# Reading side-chain swaps in an antibody against a DUF1488 protein

The target was a DUF1488 domain-containing protein from Ancylobacter mangrovi, possibly just one domain of it. The site comprised the N-terminal segment, a nearby strand and loop, and a helix toward the C-terminus.

Target sequence: MWIMALMRVSGEPTFDDETTIRFPMRDATTGQDVTCSISAEALRKKFGAGGDPLRAFMAHRVPIELAVSVRYRRDGTGVHLSATDL

Starting antibody Fv: VH: QVQLQQSGAELARPGASVKLSCKATGYNFRKHFMQWVKQRPGQGMEWIGAIVPGTGVIRYTQKFKGKATLTADKSSSTAFMQLRSLASEDSAVYYCAREGGRRRDDDGEYWGQGTTLTVSS VL: QAVVTQESALTTSPGETVTLTCRSSTGAITELNFVNWVQEKPDHLFTGLIGGVDIRYPGVPARFSGSLIGDKAALTITGAQTEDEAIYFCALYYNDENVFGGGTKLTVL

Folding the sequences together gives this model.
Amino acid sequence: MWIMALMRVSGEPTFDDETTIRFPMRDATTGQDVTCSISAEALRKKFGAGGDPLRAFMAHRVPIELAVSVRYRRDGTGVHLSATDL
Amino acid sequence: QVQLQQSGAELARPGASVKLSCKATGYNFRKHFMQWVKQRPGQGMEWIGAIVPGTGVIRYTQKFKGKATLTADKSSSTAFMQLRSLASEDSAVYYCAREGGRRRDDDGEYWGQGTTLTVSS
Amino acid sequence: QAVVTQESALTTSPGETVTLTCRSSTGAITELNFVNWVQEKPDHLFTGLIGGVDIRYPGVPARFSGSLIGDKAALTITGAQTEDEAIYFCALYYNDENVFGGGTKLTVL
């Protein structure tokens, strides 16, 4: 059965260069910290987010964290979600 | 050579507690989720939860919070599930199962042989 | 909560191709439900077959394959064998939990 590999951790998300939300996660099996990211474009196109990108990220955080966890399980490295990844 | 050896059948009274064990060999016990599953005749299969022995991360199905407690002993490579406040609906076969591969070095999903718990008055 | 539905029973013959399906009450099954397939043979012998919709675990015969077909998940056995007579369960991921289907009893005659 599948179990989510990445856990949310207490670090605050950041919005870099008006293009990218970065957010920390942790591998549940190793304890390793993993930096994940999503583009503001992906947020806008997938979730219809027209306002503040950080607020949009927080509103859709659960499905975003699931998507990075799926890709992390395949790749074993930090995950960036672009508009084409969603 | 992954093997999961579960403890023997249990007979318990209503209101008691029981602790089931699952001894793992043939892989790095600390690095994988160990899952627990309940099977009752005619009720199908229910996922109880999972534990990572190395990090102590635990997941529970909401229904089993307060009923089941998952632990692991790293030195003996043994996972445990304690069931409290036993009732007739807790009579079932319980399985441990190690999660399948996590990366491109895929590894299988392996199941123990099951432990039958009978709760009778 | 999600209800996962499978055919209760299917019958096939050796050498035939058979497809078992798995359906969710919450809507279309996607990659994010991370479908697993598990085989139960007599005397409670469980074997994990497929993870992540379509990833065959090591040692699982190549005749087993997983896929998404329309709104459903599918387990296909290409060239069924008599030893494939078993009960097959799917399990779907939802909100940090896994939900099993009721199981399909496959008979190979």

All structures and outcomes here came from a prediction model, so real binding may differ. Numbering runs sequentially along each chain, without an antibody scheme. Antibody residues are marked heavy or light, and "the parent" means the best design so far.

## 1. Heavy T55D and R103K

The first design swapped heavy T to D at position 55 and R to K at position 103; relative to the parent, predicted binding deteriorated. Heavy T55 had hydrogen-bonded to the target's A28 backbone and rested against T29 and T30. Aspartate traded all that for a backbone bond to target G31, while heavy K103 moved against target R73. Losing threonine's fit may have hurt, though neither swap was tested alone.

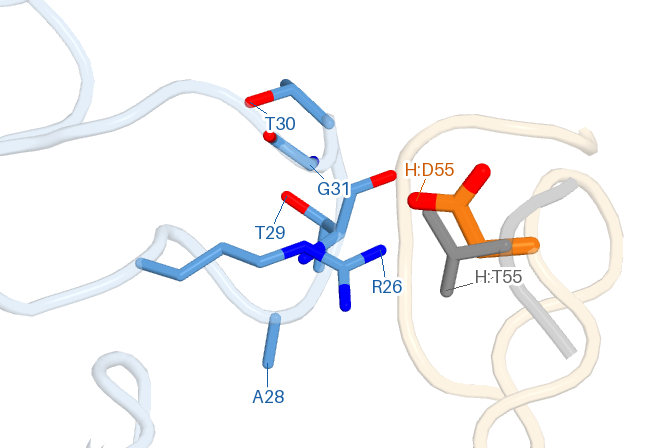
Heavy T55D beside target A28 to G31, with the old side chain gray, the new one orange and target residues blue. Here and below, any dashes link polar atoms that lie close in one sampled model; the discussion ignores those that don't recur across predictions.

## 2. Heavy R59Q and light N36Q

The variant with heavy R to Q at position 59 and light N to Q at position 36 was predicted to bind about as well as the parent. Heavy 59 only grazed the target either way. Light Q36 kept its contact with target M1 and added a backbone hydrogen bond there, without evident net benefit.

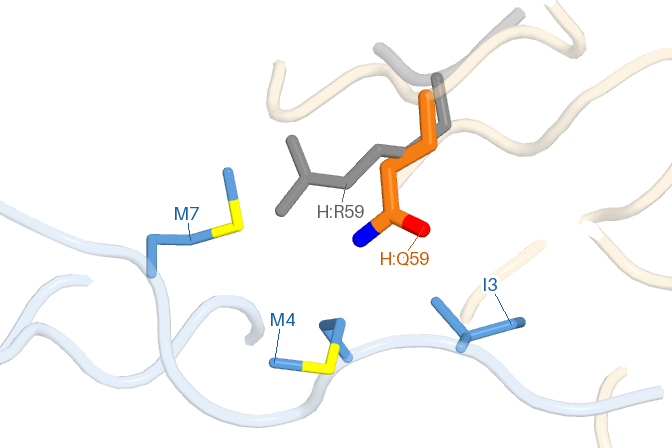
Heavy R59Q near target I3, M4 and M7.

## 3. Light N36D and D96Y

Between the parent and a design with light N to D at position 36 and D to Y at position 96, the prediction favored neither. Light D36 hydrogen-bonded to the target backbone at M1 and W2, and light Y96 reached target M4 and V62. Light L32 lost target L66, possibly offsetting those gains.

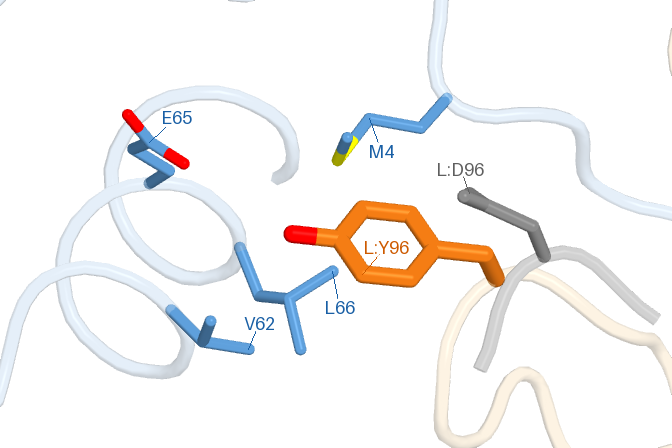
Light D96Y with target M4, V62, E65 and L66.

## 4. Heavy N28T and light I29V

Swapping heavy N to T at position 28 and light I to V at position 29 improved predicted binding. Neither position contacted the target steadily, before or after. Elsewhere, heavy T55 settled against target A28 and heavy E99 gained a salt bridge to target R74, suggesting an indirect effect on loop positioning. This design became the parent.

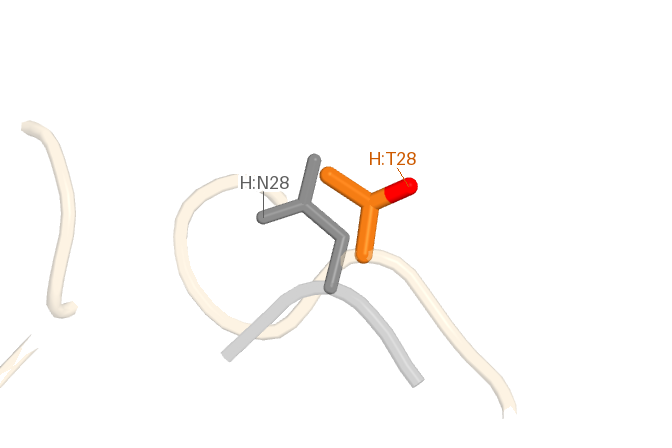
Heavy N28T, with no target residue close enough to draw.

## 5. Light I55N

With light I to N at position 55, predicted binding stayed about the same. Neither side chain made lasting contact with the target, which probably explains why a polar residue could replace a hydrophobic one.

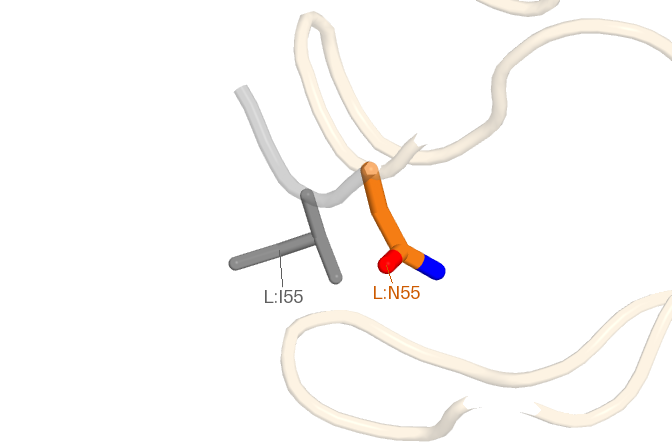
Light I55N, with no target residue within drawing range.

## 6. Heavy V57E and light Y93D

The design with heavy V to E at position 57 and light Y to D at position 93 was a far weaker predicted binder than the parent. Heavy V57 had lain against target M7 and A28, and light Y93 against target W2 and M4. The variant could not be placed reliably, leaving its contacts unknown. Burying carboxylates against nonpolar surfaces is costly, so either swap could have been responsible.

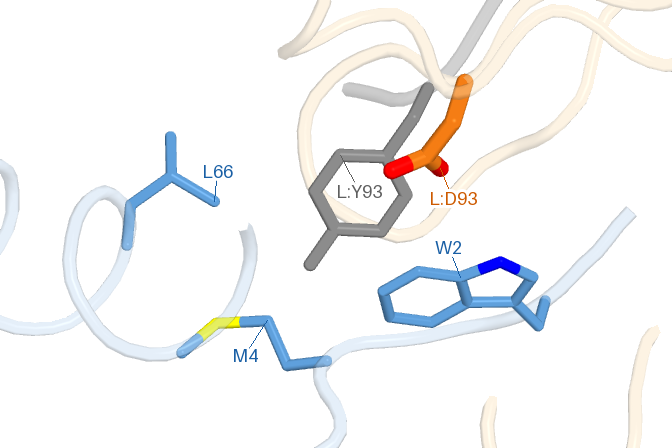
Light Y93D with target W2, M4 and L66.

## 7. Heavy K31S

Of the parent and the variant with heavy K to S at position 31, neither was the better predicted binder. Both residues merely brushed target T29. Heavy R103 gained a salt bridge to target D75 while heavy E99 lost its own to target R74, perhaps part of an even trade.

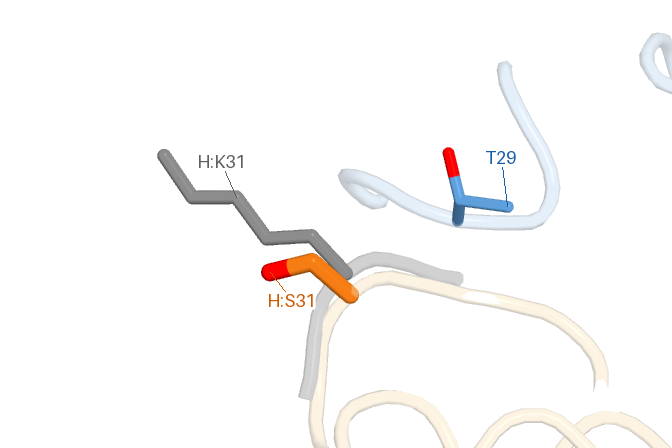
Heavy K31S near target T29.

## 8. Heavy V57S and G100S

Taking on heavy V to S at position 57 and G to S at position 100 meant a predicted loss of binding. Small, polar heavy S57 gave up most of valine's contact with target M7 and A28. Heavy S100 gained a backbone hydrogen bond to target R73, and salt bridges formed elsewhere, yet these did not compensate. Together with design 6, this suggested a preference for hydrophobic bulk at heavy 57, although both designs carried a second swap.

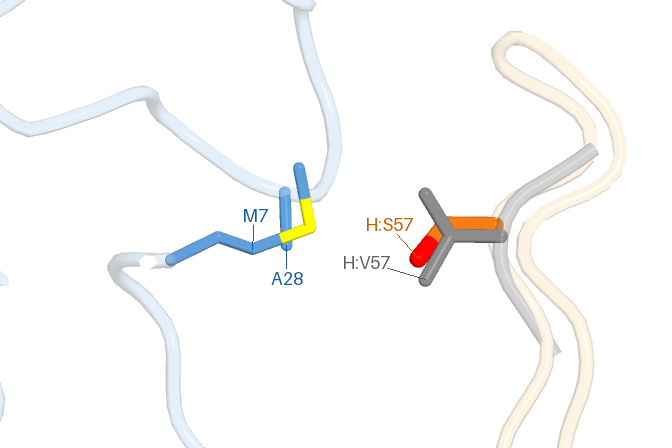
Heavy V57S beside target M7 and A28.

## 9. Heavy R30K and light F34L

With heavy R to K at position 30 and light F to L at position 34, predicted binding improved. Heavy 30 remained marginal, near target T29. Light F34 had contacted target W2 and V70, whereas leucine contacted W2 and I3. Heavy E99 also gained contacts with target W2, R73 and the I3 backbone. The smaller leucine may have let the target's N-terminus settle differently, but the credit belongs to the pair. Both swaps were carried forward.

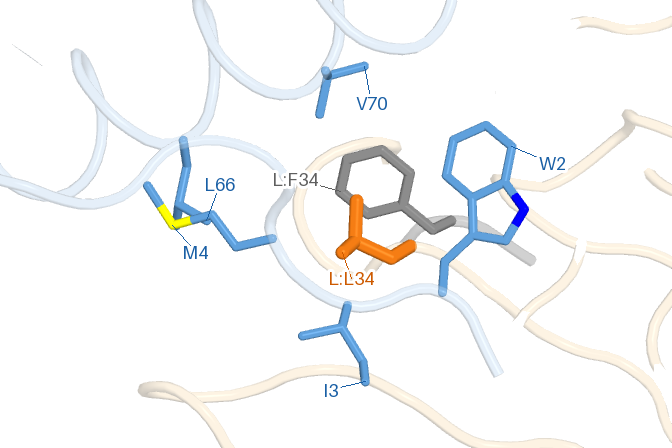
Light F34L among target W2, I3, M4, L66 and V70.

## 10. Heavy R102Y and light G52S

The variant with heavy R to Y at position 102 and light G to S at position 52 was a weaker predicted binder than the parent. Heavy R102 had formed a salt bridge with target D27 and a hydrogen bond with T29. Tyrosine lost both, lying against target W2 and R73. Light S52 also lacked glycine's backbone bond to target R74. Either polar loss could have mattered.

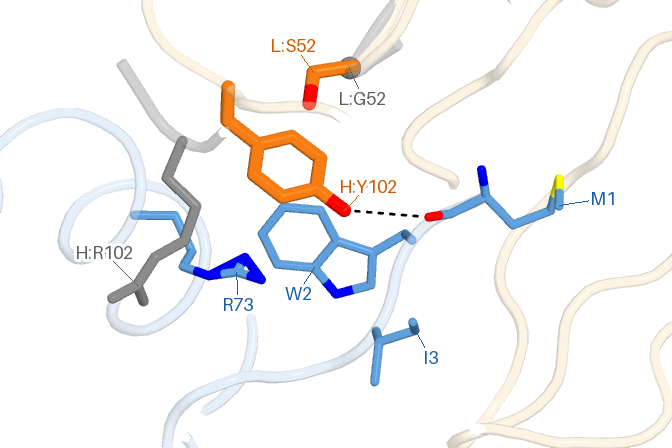
Heavy R102Y and light G52S near target M1, W2, I3 and R73, with the old binder overlaid on the new pose.

## 11. Light D54S

Comparing the parent with light D to S at position 54, the prediction preferred neither. Serine lost the salt bridge to target R74, and light I55 lost contact with that arginine too. The charge pair was apparently dispensable, as solvent-exposed ones often are.

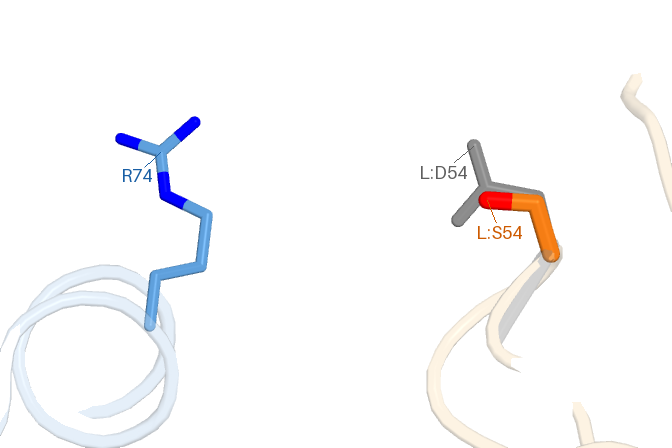
Light D54S near target R74.

## 12. Heavy E109Y and light G52V

Swapping heavy E to Y at position 109 and light G to V at position 52 reduced predicted binding. Heavy Y109 still contacted target M1 and hydrogen-bonded to its backbone, though without glutamate's charge. Light V52 met target W2 but lost the backbone bond to R74, as serine had. Light 52 may therefore need glycine's small size or flexibility, although neither replacement was isolated.

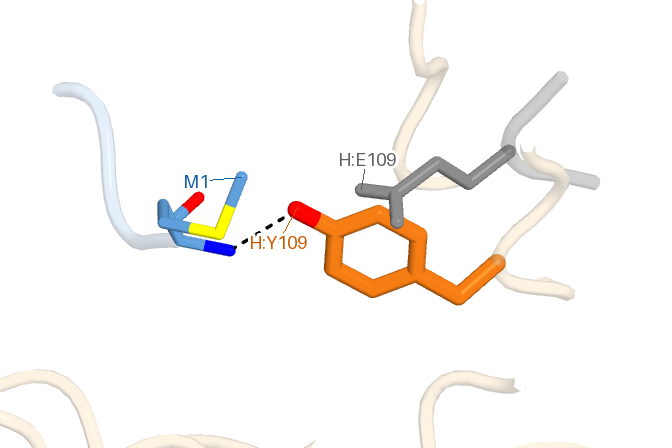
Heavy E109Y beside target M1.

## 13. Heavy V52A

With heavy V to A at position 52, predicted binding improved over the parent. Valine had pressed against target T29, which alanine scarcely reached. Meanwhile heavy T55 regained target A28, heavy G101 made a backbone hydrogen bond to target R73, and heavy R103 bonded to the target's R74 backbone. Removing bulk plausibly let neighboring loops seat better. This became the parent.

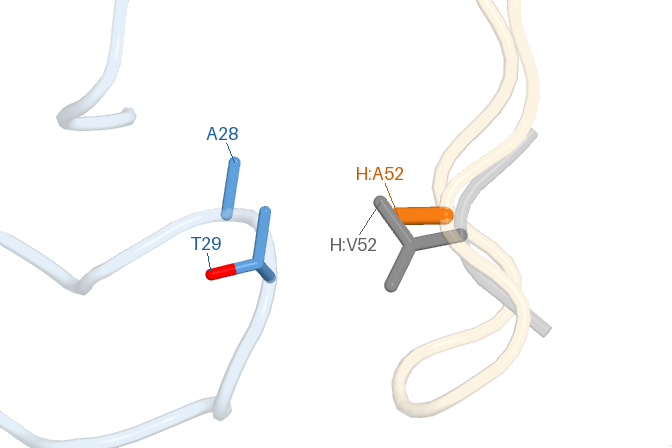
Heavy V52A near target A28 and T29.

## 14. Light I55L

The variant with light I to L at position 55 was predicted to match the parent. By now light I55 touched target W2 and R74, and leucine kept only W2. As with asparagine earlier, the position seemed tolerant.

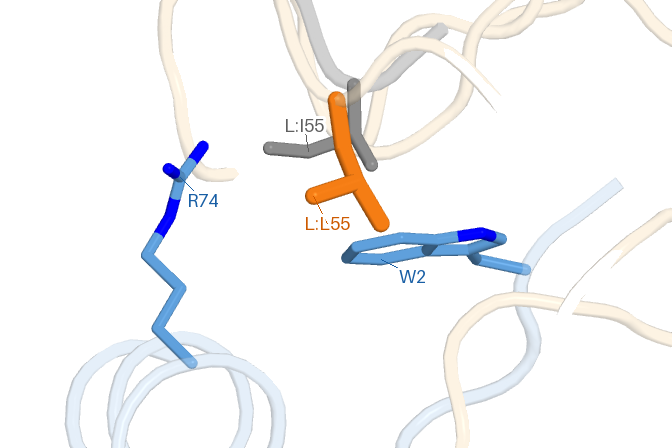
Light I55L with target W2 and R74.

## 15. Heavy G101D and light G51S

Against a design with heavy G to D at position 101 and light G to S at position 51, the parent was the better predicted binder. Heavy D101 lost glycine's backbone bond to target R73 and formed no salt bridge in return. Light S51 only skimmed target W2 and R73. Either new side chain may have disturbed the local backbone.

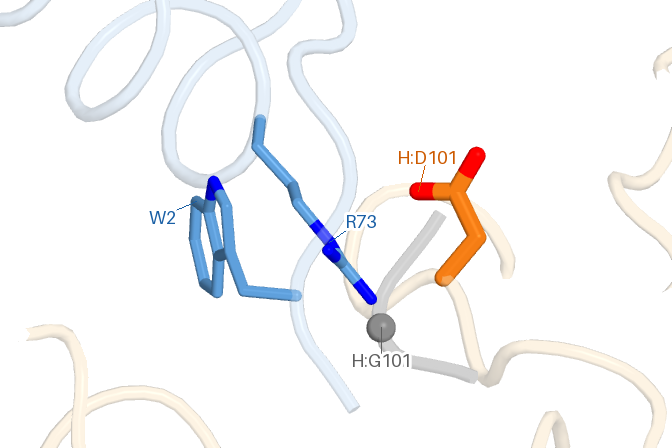
Heavy G101D near target W2 and R73.

## The resulting antibody

Design 13 was best overall, combining heavy N28T, R30K and V52A with light I29V and F34L. It had a confidently modelled interface and was predicted to bind far better than the start.

Final sequence: VH: QVQLQQSGAELARPGASVKLSCKATGYTFKKHFMQWVKQRPGQGMEWIGAIAPGTGVIRYTQKFKGKATLTADKSSSTAFMQLRSLASEDSAVYYCAREGGRRRDDDGEYWGQGTTLTVSS VL: QAVVTQESALTTSPGETVTLTCRSSTGAVTELNLVNWVQEKPDHLFTGLIGGVDIRYPGVPARFSGSLIGDKAALTITGAQTEDEAIYFCALYYNDENVFGGGTKLTVL

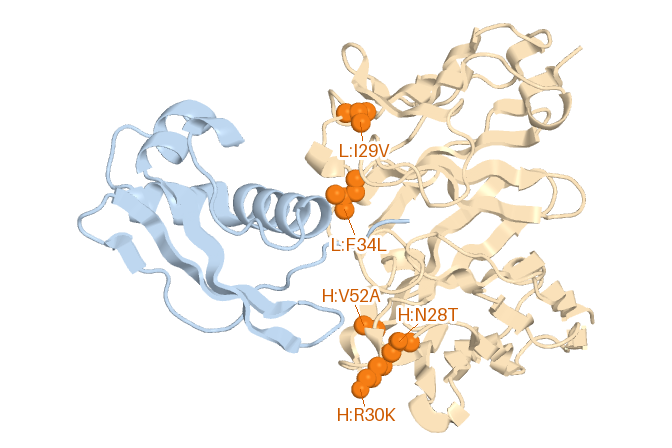
The final complex, with the target pale blue, the binder pale orange and side chains changed from the start as orange spheres.

## What this target wants

The predictions favored enclosing the target's M1, W2 and I3 with hydrophobic side chains: heavy F33, W47 and W111, and light L34, Y93 and F100. Polar heavy Q35, E99 and E109, with light N36 and N98, satisfied that segment's backbone.

Around target M7 and A28 to T30, they favored a small residue at heavy 52, threonine at heavy 55 and hydrophobic valine at heavy 57. Near target R73 and R74, they favored glycines at heavy 100 and 101 and light 52, which hydrogen-bonded through their backbones. Heavy E99 paired with target R73, and heavy R104 with target D27, in the final model.

The predictions argued against acids on nonpolar patches, enlarging those glycines and replacing heavy R102 with tyrosine, though all that evidence came from paired swaps. Heavy 31 and light 54 and 55 tolerated the changes tried, and extra contacts alone did not reliably improve predicted binding.